Our target was a cobalamin B12-binding domain-containing protein from Actinomycetes: MTTFRDSDLDRPGEAPGSAGRVLVAKIGLDGHDVGAKYVARLLRDSGFEVVYLGIRQRVEAVVRAAIDENVDIVGLSILSGSHVALVERVCALLAEEDDDPPPVVVGGVIPPEDHQALKELGVRAIFNAGTSPEQMVDVMRRLVIDPDAVAAGEP

We started from this antibody Fv: VH: QVQLQQSGPRLVRPSQTLSLTCAISGDSVSSDRVSWSWIRQSPSRGLEWLGRTYYALQWINDYAVSVKSRITVNPDTSRNQFTLQLNSVTPEDTALYYCARLADSEVAFDIWGQGTLVTVSS VL: QSALTQPASVSGSPGQSITISCTGTSSGDGYLVFVSWYQQHPDKAPKVLLYEDDERASGVSSRFSGSKSGNTASLTISGLQAEDQADYHCSSLRSAGTVVFGGGTKLTVL

This is the structural model for those sequences.
Amino acid sequence: MTTFRDSDLDRPGEAPGSAGRVLVAKIGLDGHDVGAKYVARLLRDSGFEVVYLGIRQRVEAVVRAAIDENVDIVGLSILSGSHVALVERVCALLAEEDDDPPPVVVGGVIPPEDHQALKELGVRAIFNAGTSPEQMVDVMRRLVIDPDAVAAGEP
Amino acid sequence: QVQLQQSGPRLVRPSQTLSLTCAISGDSVSSDRVSWSWIRQSPSRGLEWLGRTYYALQWINDYAVSVKSRITVNPDTSRNQFTLQLNSVTPEDTALYYCARLADSEVAFDIWGQGTLVTVSS
Amino acid sequence: QSALTQPASVSGSPGQSITISCTGTSSGDGYLVFVSWYQQHPDKAPKVLLYEDDERASGVSSRFSGSKSGNTASLTISGLQAEDQADYHCSSLRSAGTVVFGGGTKLTVL
């Protein structure tokens, strides 16, 4: 598991917190984490506190961390559409643990045909290769303020 | 220690296919936490990433928009190598071609091949 | 045209410090995320010097340091030596996990 380096910890003594707290994890057995690292670093540079779990996370561990860390958003990095079932499991377990669970967002390689299924599971945003850094940061800021503000049906 | 050894022709005619091979020792082309790229360098464009292949439960390829219609990068697990094929070349494809490993832990190209100067000329 | 802008050349005398900049566009694929720096001597492949903005690769002298502020990353070489004469390239990560390079900077040690 790669830890954040000292340079990431040199910011003023407390995380700013003004943007919110986001969990970033990659579920399943895939060991490639460059995309998840990109998202974690972009969000941290944009004022978010990021709980980075890394790769090969079990669904249960993601849910436990989200609850224990009281995150504002759960971010899942997935590599293929076969992960829709894993996302469904995350959403279900979060709902079991919390009557008002944090919103779930998904990024990665997601075939367009899976977008509707993810939205029906309650995923609030889907980020893919065409999503600009500005768009991602803007959506994440809005979700911290109002978890229901981002229209799930637009794309 | 990981080493990348390149091979392939140094002269290619316009409209033909440029083919290069990168042999890997000390690592596996299917290793997790790394990916395998082709990068070229010319005086006019500097370093230019072209494409990659890597294994993540299945083989994944990503290609630069500028060459996406003409490029293929293929892994070969039996020979522990990966190849570049660039179709329909023109003199503007003349460049020094490198293969390189991107290590996920550093998010950087930590191992490079020796380079192959490919000239596209009649 | 590269999305990352570097000066074409810089020069310095032995013992001085020099800085090479790498500037993105602050939008789209021009954001600087996970900046790396590569040193390239003539007829050699590039060699990673720094990654993750400011981490030195194994075996790299503490004379090399990196920083990033806003949309500009910087490589600083202190105590300039003749062997530092080389080309220097920055790179940044893209959201898809791919990489873009700057145009390169030729450092001349006078």
């Amino acid at each position: 598991m790669t830890t954040f380096r000292d340079s990431d910890l040199d910011r003023p003594g407390e995380a700013p917190g003004s943007a919110g707290r986001v969990l970033v994890a990659k579920i399943g057995l895939d060991g490639h984490d460059v995309g998840a690292k990109y998202v974690a670093r972009l969000l941290r540079d944009s004022g978010f506190e990021v709980v980075y779990l890394g790769i090969r996370q079990r669904v249960e561990a993601v849910v436990r961390a989200a609850i224990d860390e009281n995150v504002d958003i759960v971010g899942l990095s997935i590599l293929s559409g076969s992960h829709v079932a894993l996302v469904e499991r995350v959403c279900a377990l979060l709902a079991e643990e919390d009557d008002d669970p944090p919103p779930v967002v998904v990024g990665g390689v997601i075939p367009p045909e899976d977008h509707q299924a993810l939205k029906e599971l309650g995923v609030r945003a889907i980020f893919n290769a065409g999503t600009s850094p500005e768009q991602m940061v803007d959506v994440m800021r809005r979700l911290v303020i109002d978890p229901d503000a981002v229209a799930a049906g637009e794309p | 220690q990981v080493q990348l050894q390149q091979s392939g022709p140094r002269l290619v005619r316009p409209s033909q296919t440029l083919s290069l091979t990168c042999a890997i020792s000390g690592d596996s082309v299917s290793s997790d936490r790394v990916s395998w790229s082709w990068i070229r360098q010319s005086p006019s464009r500097g370093l230019e990433w072209l494409g990659r292949t890597y294994y993540a439960l299945q083989w994944i390829n990503d290609y630069a928009v500028s060459v996406k219609s003409r490029i293929t990068v293929n892994p070969d697990t039996s020979r522990n190598q990966f190849t570049l094929q660039l179709n329909s070349v023109t003199p503007e494809d003349t460049a020094l071609y490198y293969c390189a490993r991107l290590a996920d832990s550093e998010v950087a190209f930590d191992i490079w091949g020796q380079g192959t100067l490919v000239t596209v000329s009649s | 045209q590269s999305a990352l802008t570097q000066p074409a050349s810089v020069s310095g005398s032995p013992g001085q410090s020099i800085t090479i900049s790498c500037t993105g566009t602050s939008s789209g694929d021009g954001y600087l995320v996970f900046v790396s720096w590569y040193q390239q001597h003539p007829d050699k492949a590039p060699k990673v010097l720094l990654y993750e903005d400011d981490e030195r690769a194994s075996g790299v002298s503490s004379r090399f340091s990196g920083s990033k502020s806003g949309n500009t990353a910087s490589l600083t070489i202190s105590g300039l030596q003749a062997e530092d004469q080389a080309d220097y390239h920055c790179s940044s990560l893209r959201s898809a996990g791919t990489v873009v390079f700057g145009g390169g900077t030729k450092l001349t040690v006078l």

The site joined a target loop around H32 to a helix carrying V34, K37, Y38, R41 and D45, with R56, L79 and P133 nearby. Numbering is sequential along each chain. Binder residues are marked VH or VL, and unmarked residues are the target's. All the structures and binding outcomes here were predicted by computer, not measured.

## Candidate 1

We began with F to L at VL position 34, which made a predicted binder superior to the start. Leucine kept the ring's contacts with K37 and R41 but let go of Y38. Meanwhile, VH R33 reached I55, and VL K68 no longer sat near the like-charged R41. Leucine may simply have fitted better, and this became the working design.

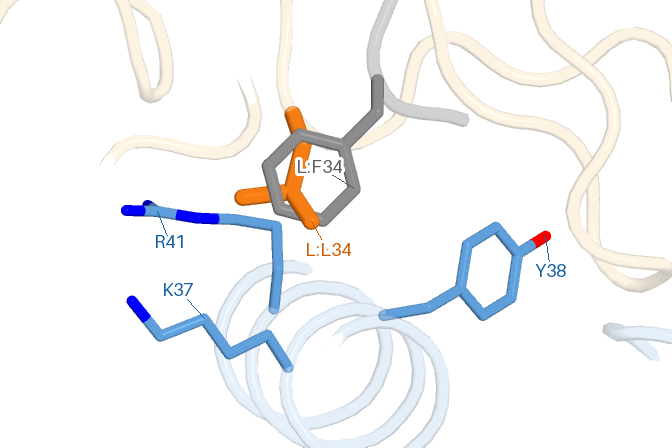
F to L at VL position 34 beside K37, Y38 and R41, with the old side chain gray, the new orange and the target blue. The close-ups each come from a single predicted structure, whose polar contacts are dashed; some don't hold up in repeat predictions, and the text doesn't count them.

## Candidate 2

With Y to F at VH position 54 and L to V at VL position 34, predicted binding worsened sharply. The old residues had rested against H32 and the K37 and R41 pair, respectively. No reliable pose emerged to explain the loss.

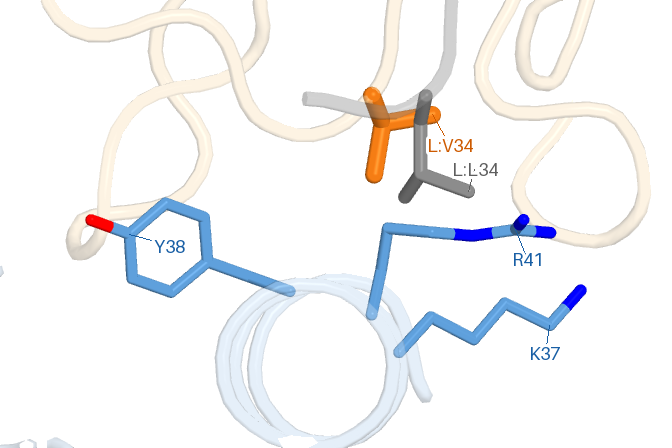
L to V at VL position 34, with K37, Y38 and R41.

## Candidate 3

Next came Y to T at VH position 55, expected to bind about as tightly as the working design. The backbone hydrogen bond to H32 survived, suggesting that the ring mattered little. Tyrosine stayed.

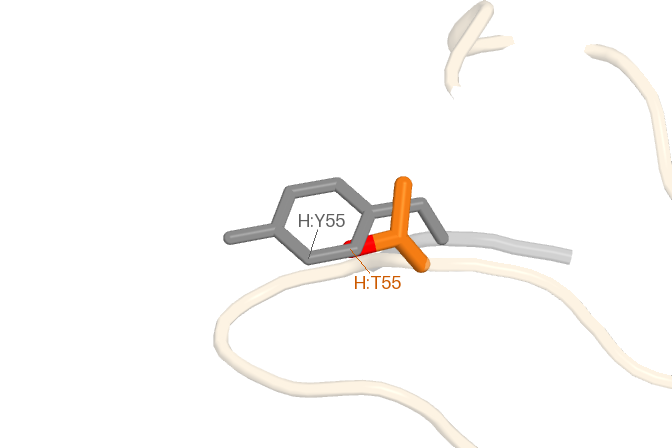
Y to T at VH position 55, with no target residue close enough to draw.

## Candidate 4

A to Y at VH position 56 and V to W at VL position 33 made a far inferior binder in the prediction. Alanine had touched H32, and valine Y38 and R41. The variant could not be placed confidently, so crowding by either ring is only a guess.

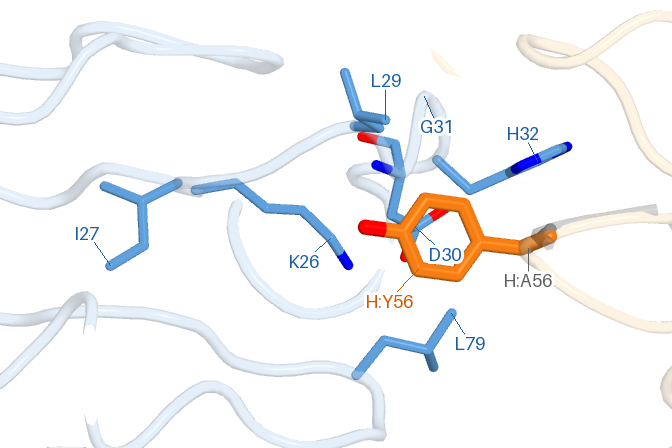
A to Y at VH position 56, laid onto the earlier pose near L29, D30, H32 and L79.

## Candidate 5

With D to L at VL position 53, computed binding fell steeply. Aspartate had formed a salt bridge with R41, despite lying near the acidic D45. Leucine found no lasting contact, so losing that charge pair was the likely cost.

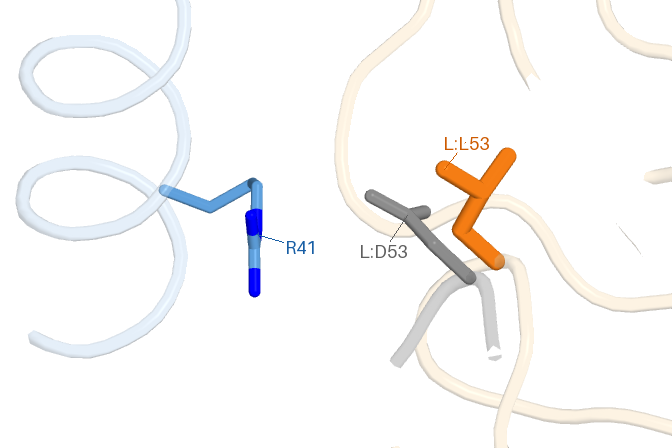
D to L at VL position 53, with R41.

## Candidate 6

Here we had R to Y at VH position 33 and D to E at VL position 53, and a looser predicted binder. Tyrosine still touched I55, and glutamate still paired with R41. Like-charge encounters with K37 and D45 even disappeared, so the contacts did not explain the decline.

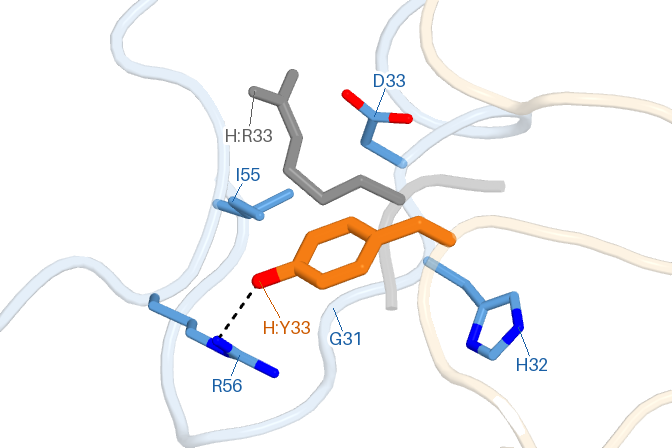
R to Y at VH position 33, with G31, D33, I55 and R56.

## Candidate 7

Y to F at VH position 54 and T to A at VL position 98 left modelled binding on par with the working design. Phenylalanine kept H32 and added L79, while VL position 98 had no steady contact either way. Neither swap was kept, but this tolerance suggested that the short VL valine had been the trouble in candidate 2.

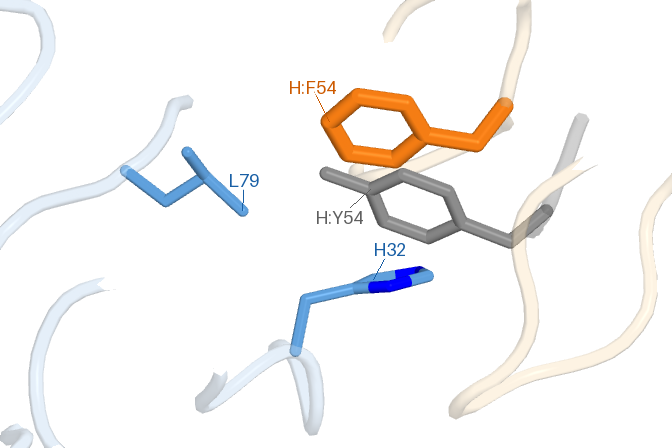
Y to F at VH position 54, with H32 and L79.

## Candidate 8

With E to D at VH position 106 and L to F at VL position 93, predicted binding held. The shorter acid lost a faint touch on K37, and phenylalanine covered V34 and Y38 as leucine had. New contacts elsewhere, with P133 and T131, brought no net gain, and we kept neither swap.

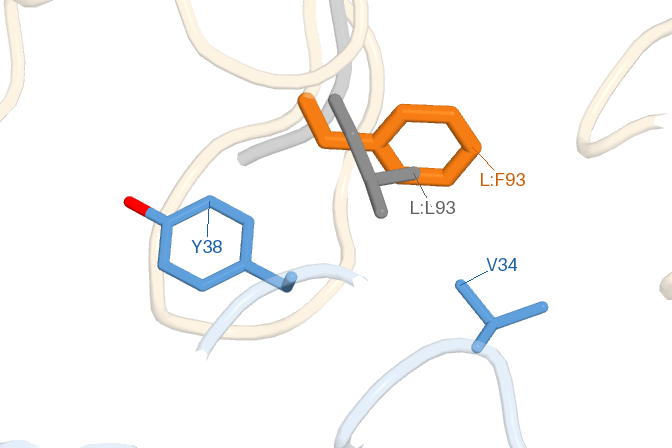
L to F at VL position 93, with V34 and Y38.

## Candidate 9

The next swap, V to I at VL position 33, gave a binder computed to be about as tight as the working design. Isoleucine reached L42 as well as Y38 and R41, apparently to little benefit, so valine remained.

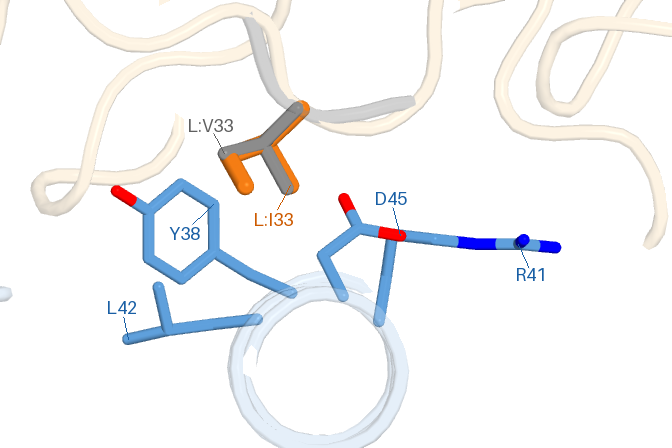
V to I at VL position 33, with Y38, R41, L42 and D45.

## Candidate 10

L to V at VH position 102 made the predicted binder inferior. Leucine had only grazed V34, and valine lost that touch. VH D104 gained contact with H32, but VH Y55 lost its hydrogen bond there, hinting that leucine helped position the loops.

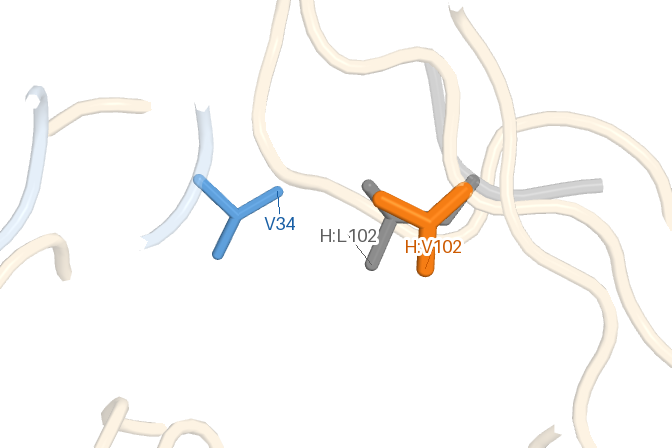
L to V at VH position 102, with V34.

## Candidate 11

With A to F at VH position 56 and D to M at VH position 104, modelled binding worsened greatly. Phenylalanine traded H32 for L29, D30 and L79. Methionine lay against H32 and V34 but lacked aspartate's backbone hydrogen bond to K37, and the bond from VH Y55 to H32 also went. Added packing seemingly could not replace those bonds.

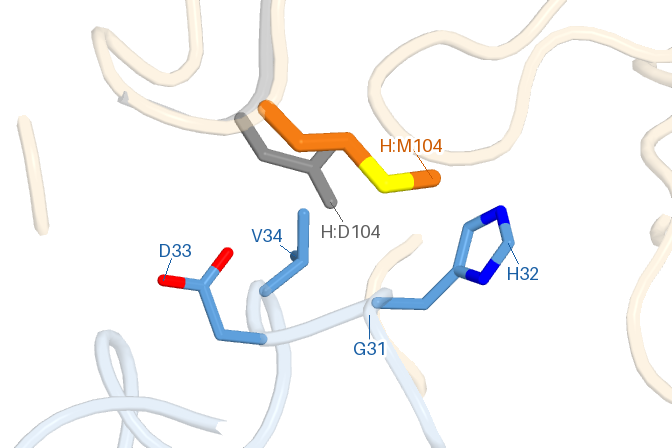
D to M at VH position 104, with G31, H32, D33 and V34.

## Candidate 12

Then came L to F at VL position 34 with S to G at VL position 95, predicted to bind more loosely. Phenylalanine regained Y38, and glycine replaced serine's packing there with a backbone hydrogen bond. But VL K68 again approached R41, VH R33 left I55, and VL L93 left V34. This largely mirrored candidate 1, though glycine may have contributed.

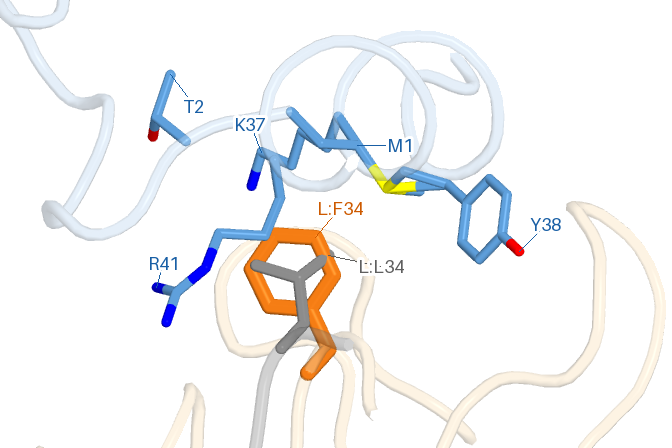
L to F at VL position 34, with K37, Y38 and R41.

## Candidate 13

S to T at VH position 30 and E to L at VH position 106 made a superior binder in the computation. Neither new residue touched the target steadily, and glutamate had merely brushed K37. VL D29 gained P133, but it had done so in candidate 8 without benefit, so the cause remained unclear. Both swaps entered the working design.

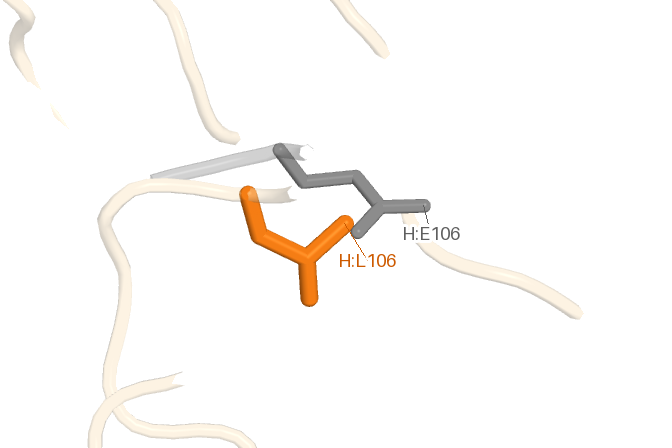
E to L at VH position 106, with no target residue near enough to show.

## Candidate 14

With V to E at VH position 107 and E to Q at VL position 52, expected binding dropped severely. Both old residues had engaged K37, valine by packing and glutamate by a salt bridge. Disturbing that arrangement was a plausible cause, although there was no trustworthy pose to check.

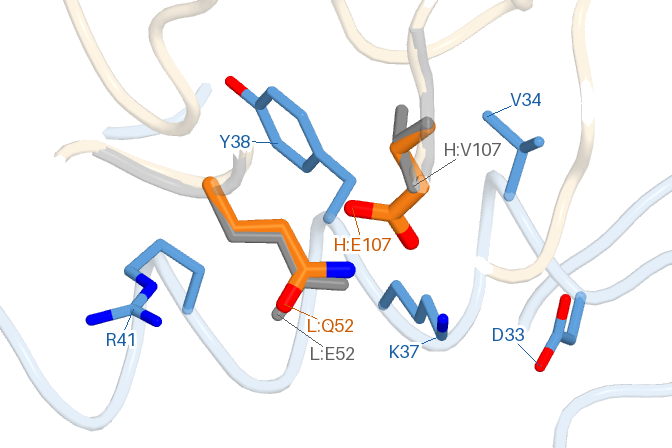
V to E at VH position 107 and E to Q at VL position 52, laid onto the earlier pose near V34, K37 and R41.

## Candidate 15

This candidate combined S to F at VH position 31 with Y to I at VL position 31, and was predicted to bind more tightly. Phenylalanine, like serine, only skimmed H32. Isoleucine kept P133 but gave up tyrosine's packing and hydrogen bond with E134. The gain may have been indirect, since VH D32 and VH D104 made new hydrogen bonds to the backbone of H32 and V34, respectively. We carried both swaps forward.

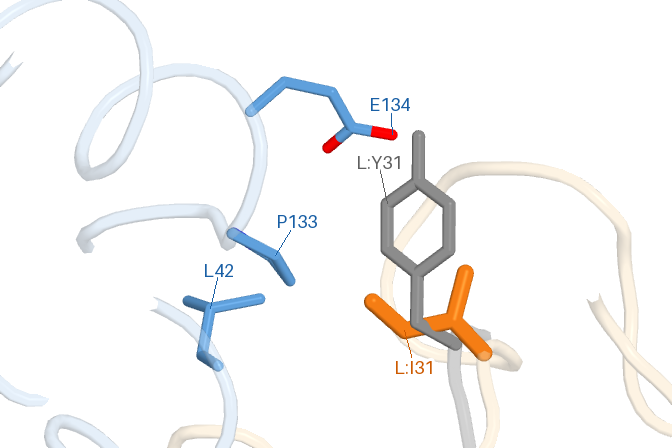
Y to I at VL position 31, with L42, P133 and E134.

## Candidate 16

D to T at VH position 32 and I to W at VH position 60 left modelled binding inferior to the working design. Threonine kept one hydrogen bond to H32 but lost the other, the packing there and the salt bridge with R56. Tryptophan reached L79 and V109, which isoleucine had not, but apparently could not compensate.

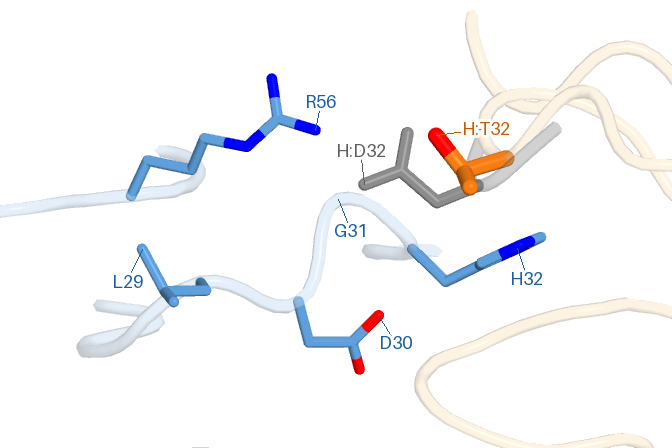
D to T at VH position 32, with G31, H32 and R56.

## Candidate 17

With R to A at VH position 33, predicted binding worsened. In this working design, arginine had hydrogen-bonded to the G31 backbone, leaned on I55 and paired with D33. Alanine scarcely reached G31 and H32, suggesting that arginine's length and charge outweighed its closeness to K37.

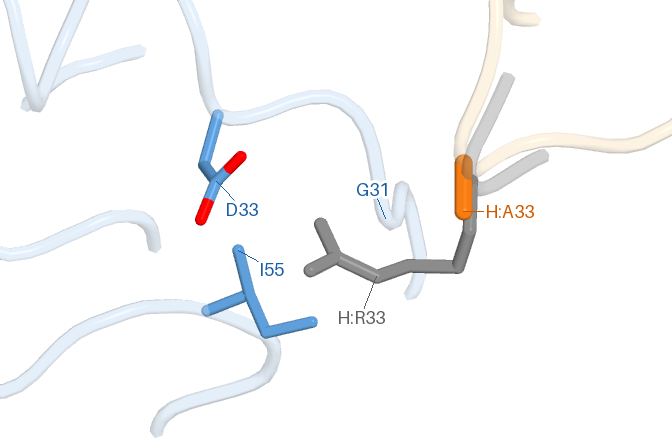
R to A at VH position 33, with G31, D33 and I55.

## The overall best design

Candidate 15 ranked highest, with predicted binding far better than the start. It carried VH T30, VH F31, VH L106, VL I31 and VL L34: VH: QVQLQQSGPRLVRPSQTLSLTCAISGDSVTFDRVSWSWIRQSPSRGLEWLGRTYYALQWINDYAVSVKSRITVNPDTSRNQFTLQLNSVTPEDTALYYCARLADSLVAFDIWGQGTLVTVSS VL: QSALTQPASVSGSPGQSITISCTGTSSGDGILVLVSWYQQHPDKAPKVLLYEDDERASGVSSRFSGSKSGNTASLTISGLQAEDQADYHCSSLRSAGTVVFGGGTKLTVL

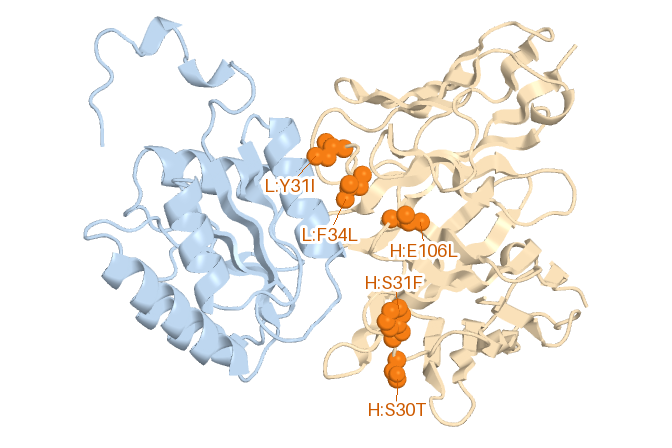
The final complex, with the target pale blue, the binder pale orange and the changed side chains as orange spheres.

So what did this target want? Along its helix, the predictions favored complementary charges, most clearly VL D53 against R41, alongside VL E52 against K37 and the untested VL K68 against D45. Around them sat moderately sized hydrophobic side chains: VL L34, VL V33, VL L93 and VH V107. Isoleucine at VL position 33 and phenylalanine at VL position 93 appeared acceptable too.

At the H32 loop, they favored a polar network of VH D32, VH R33 and VH D104, with VH L102 as likely support, though the evidence for both aspartates came from paired swaps.

They argued against removing salt bridges, shortening the leucines at VL position 34 or VH position 102, and placing large rings at VH position 56 and VL position 33 together. Extra contact alone was no guarantee of better predicted binding.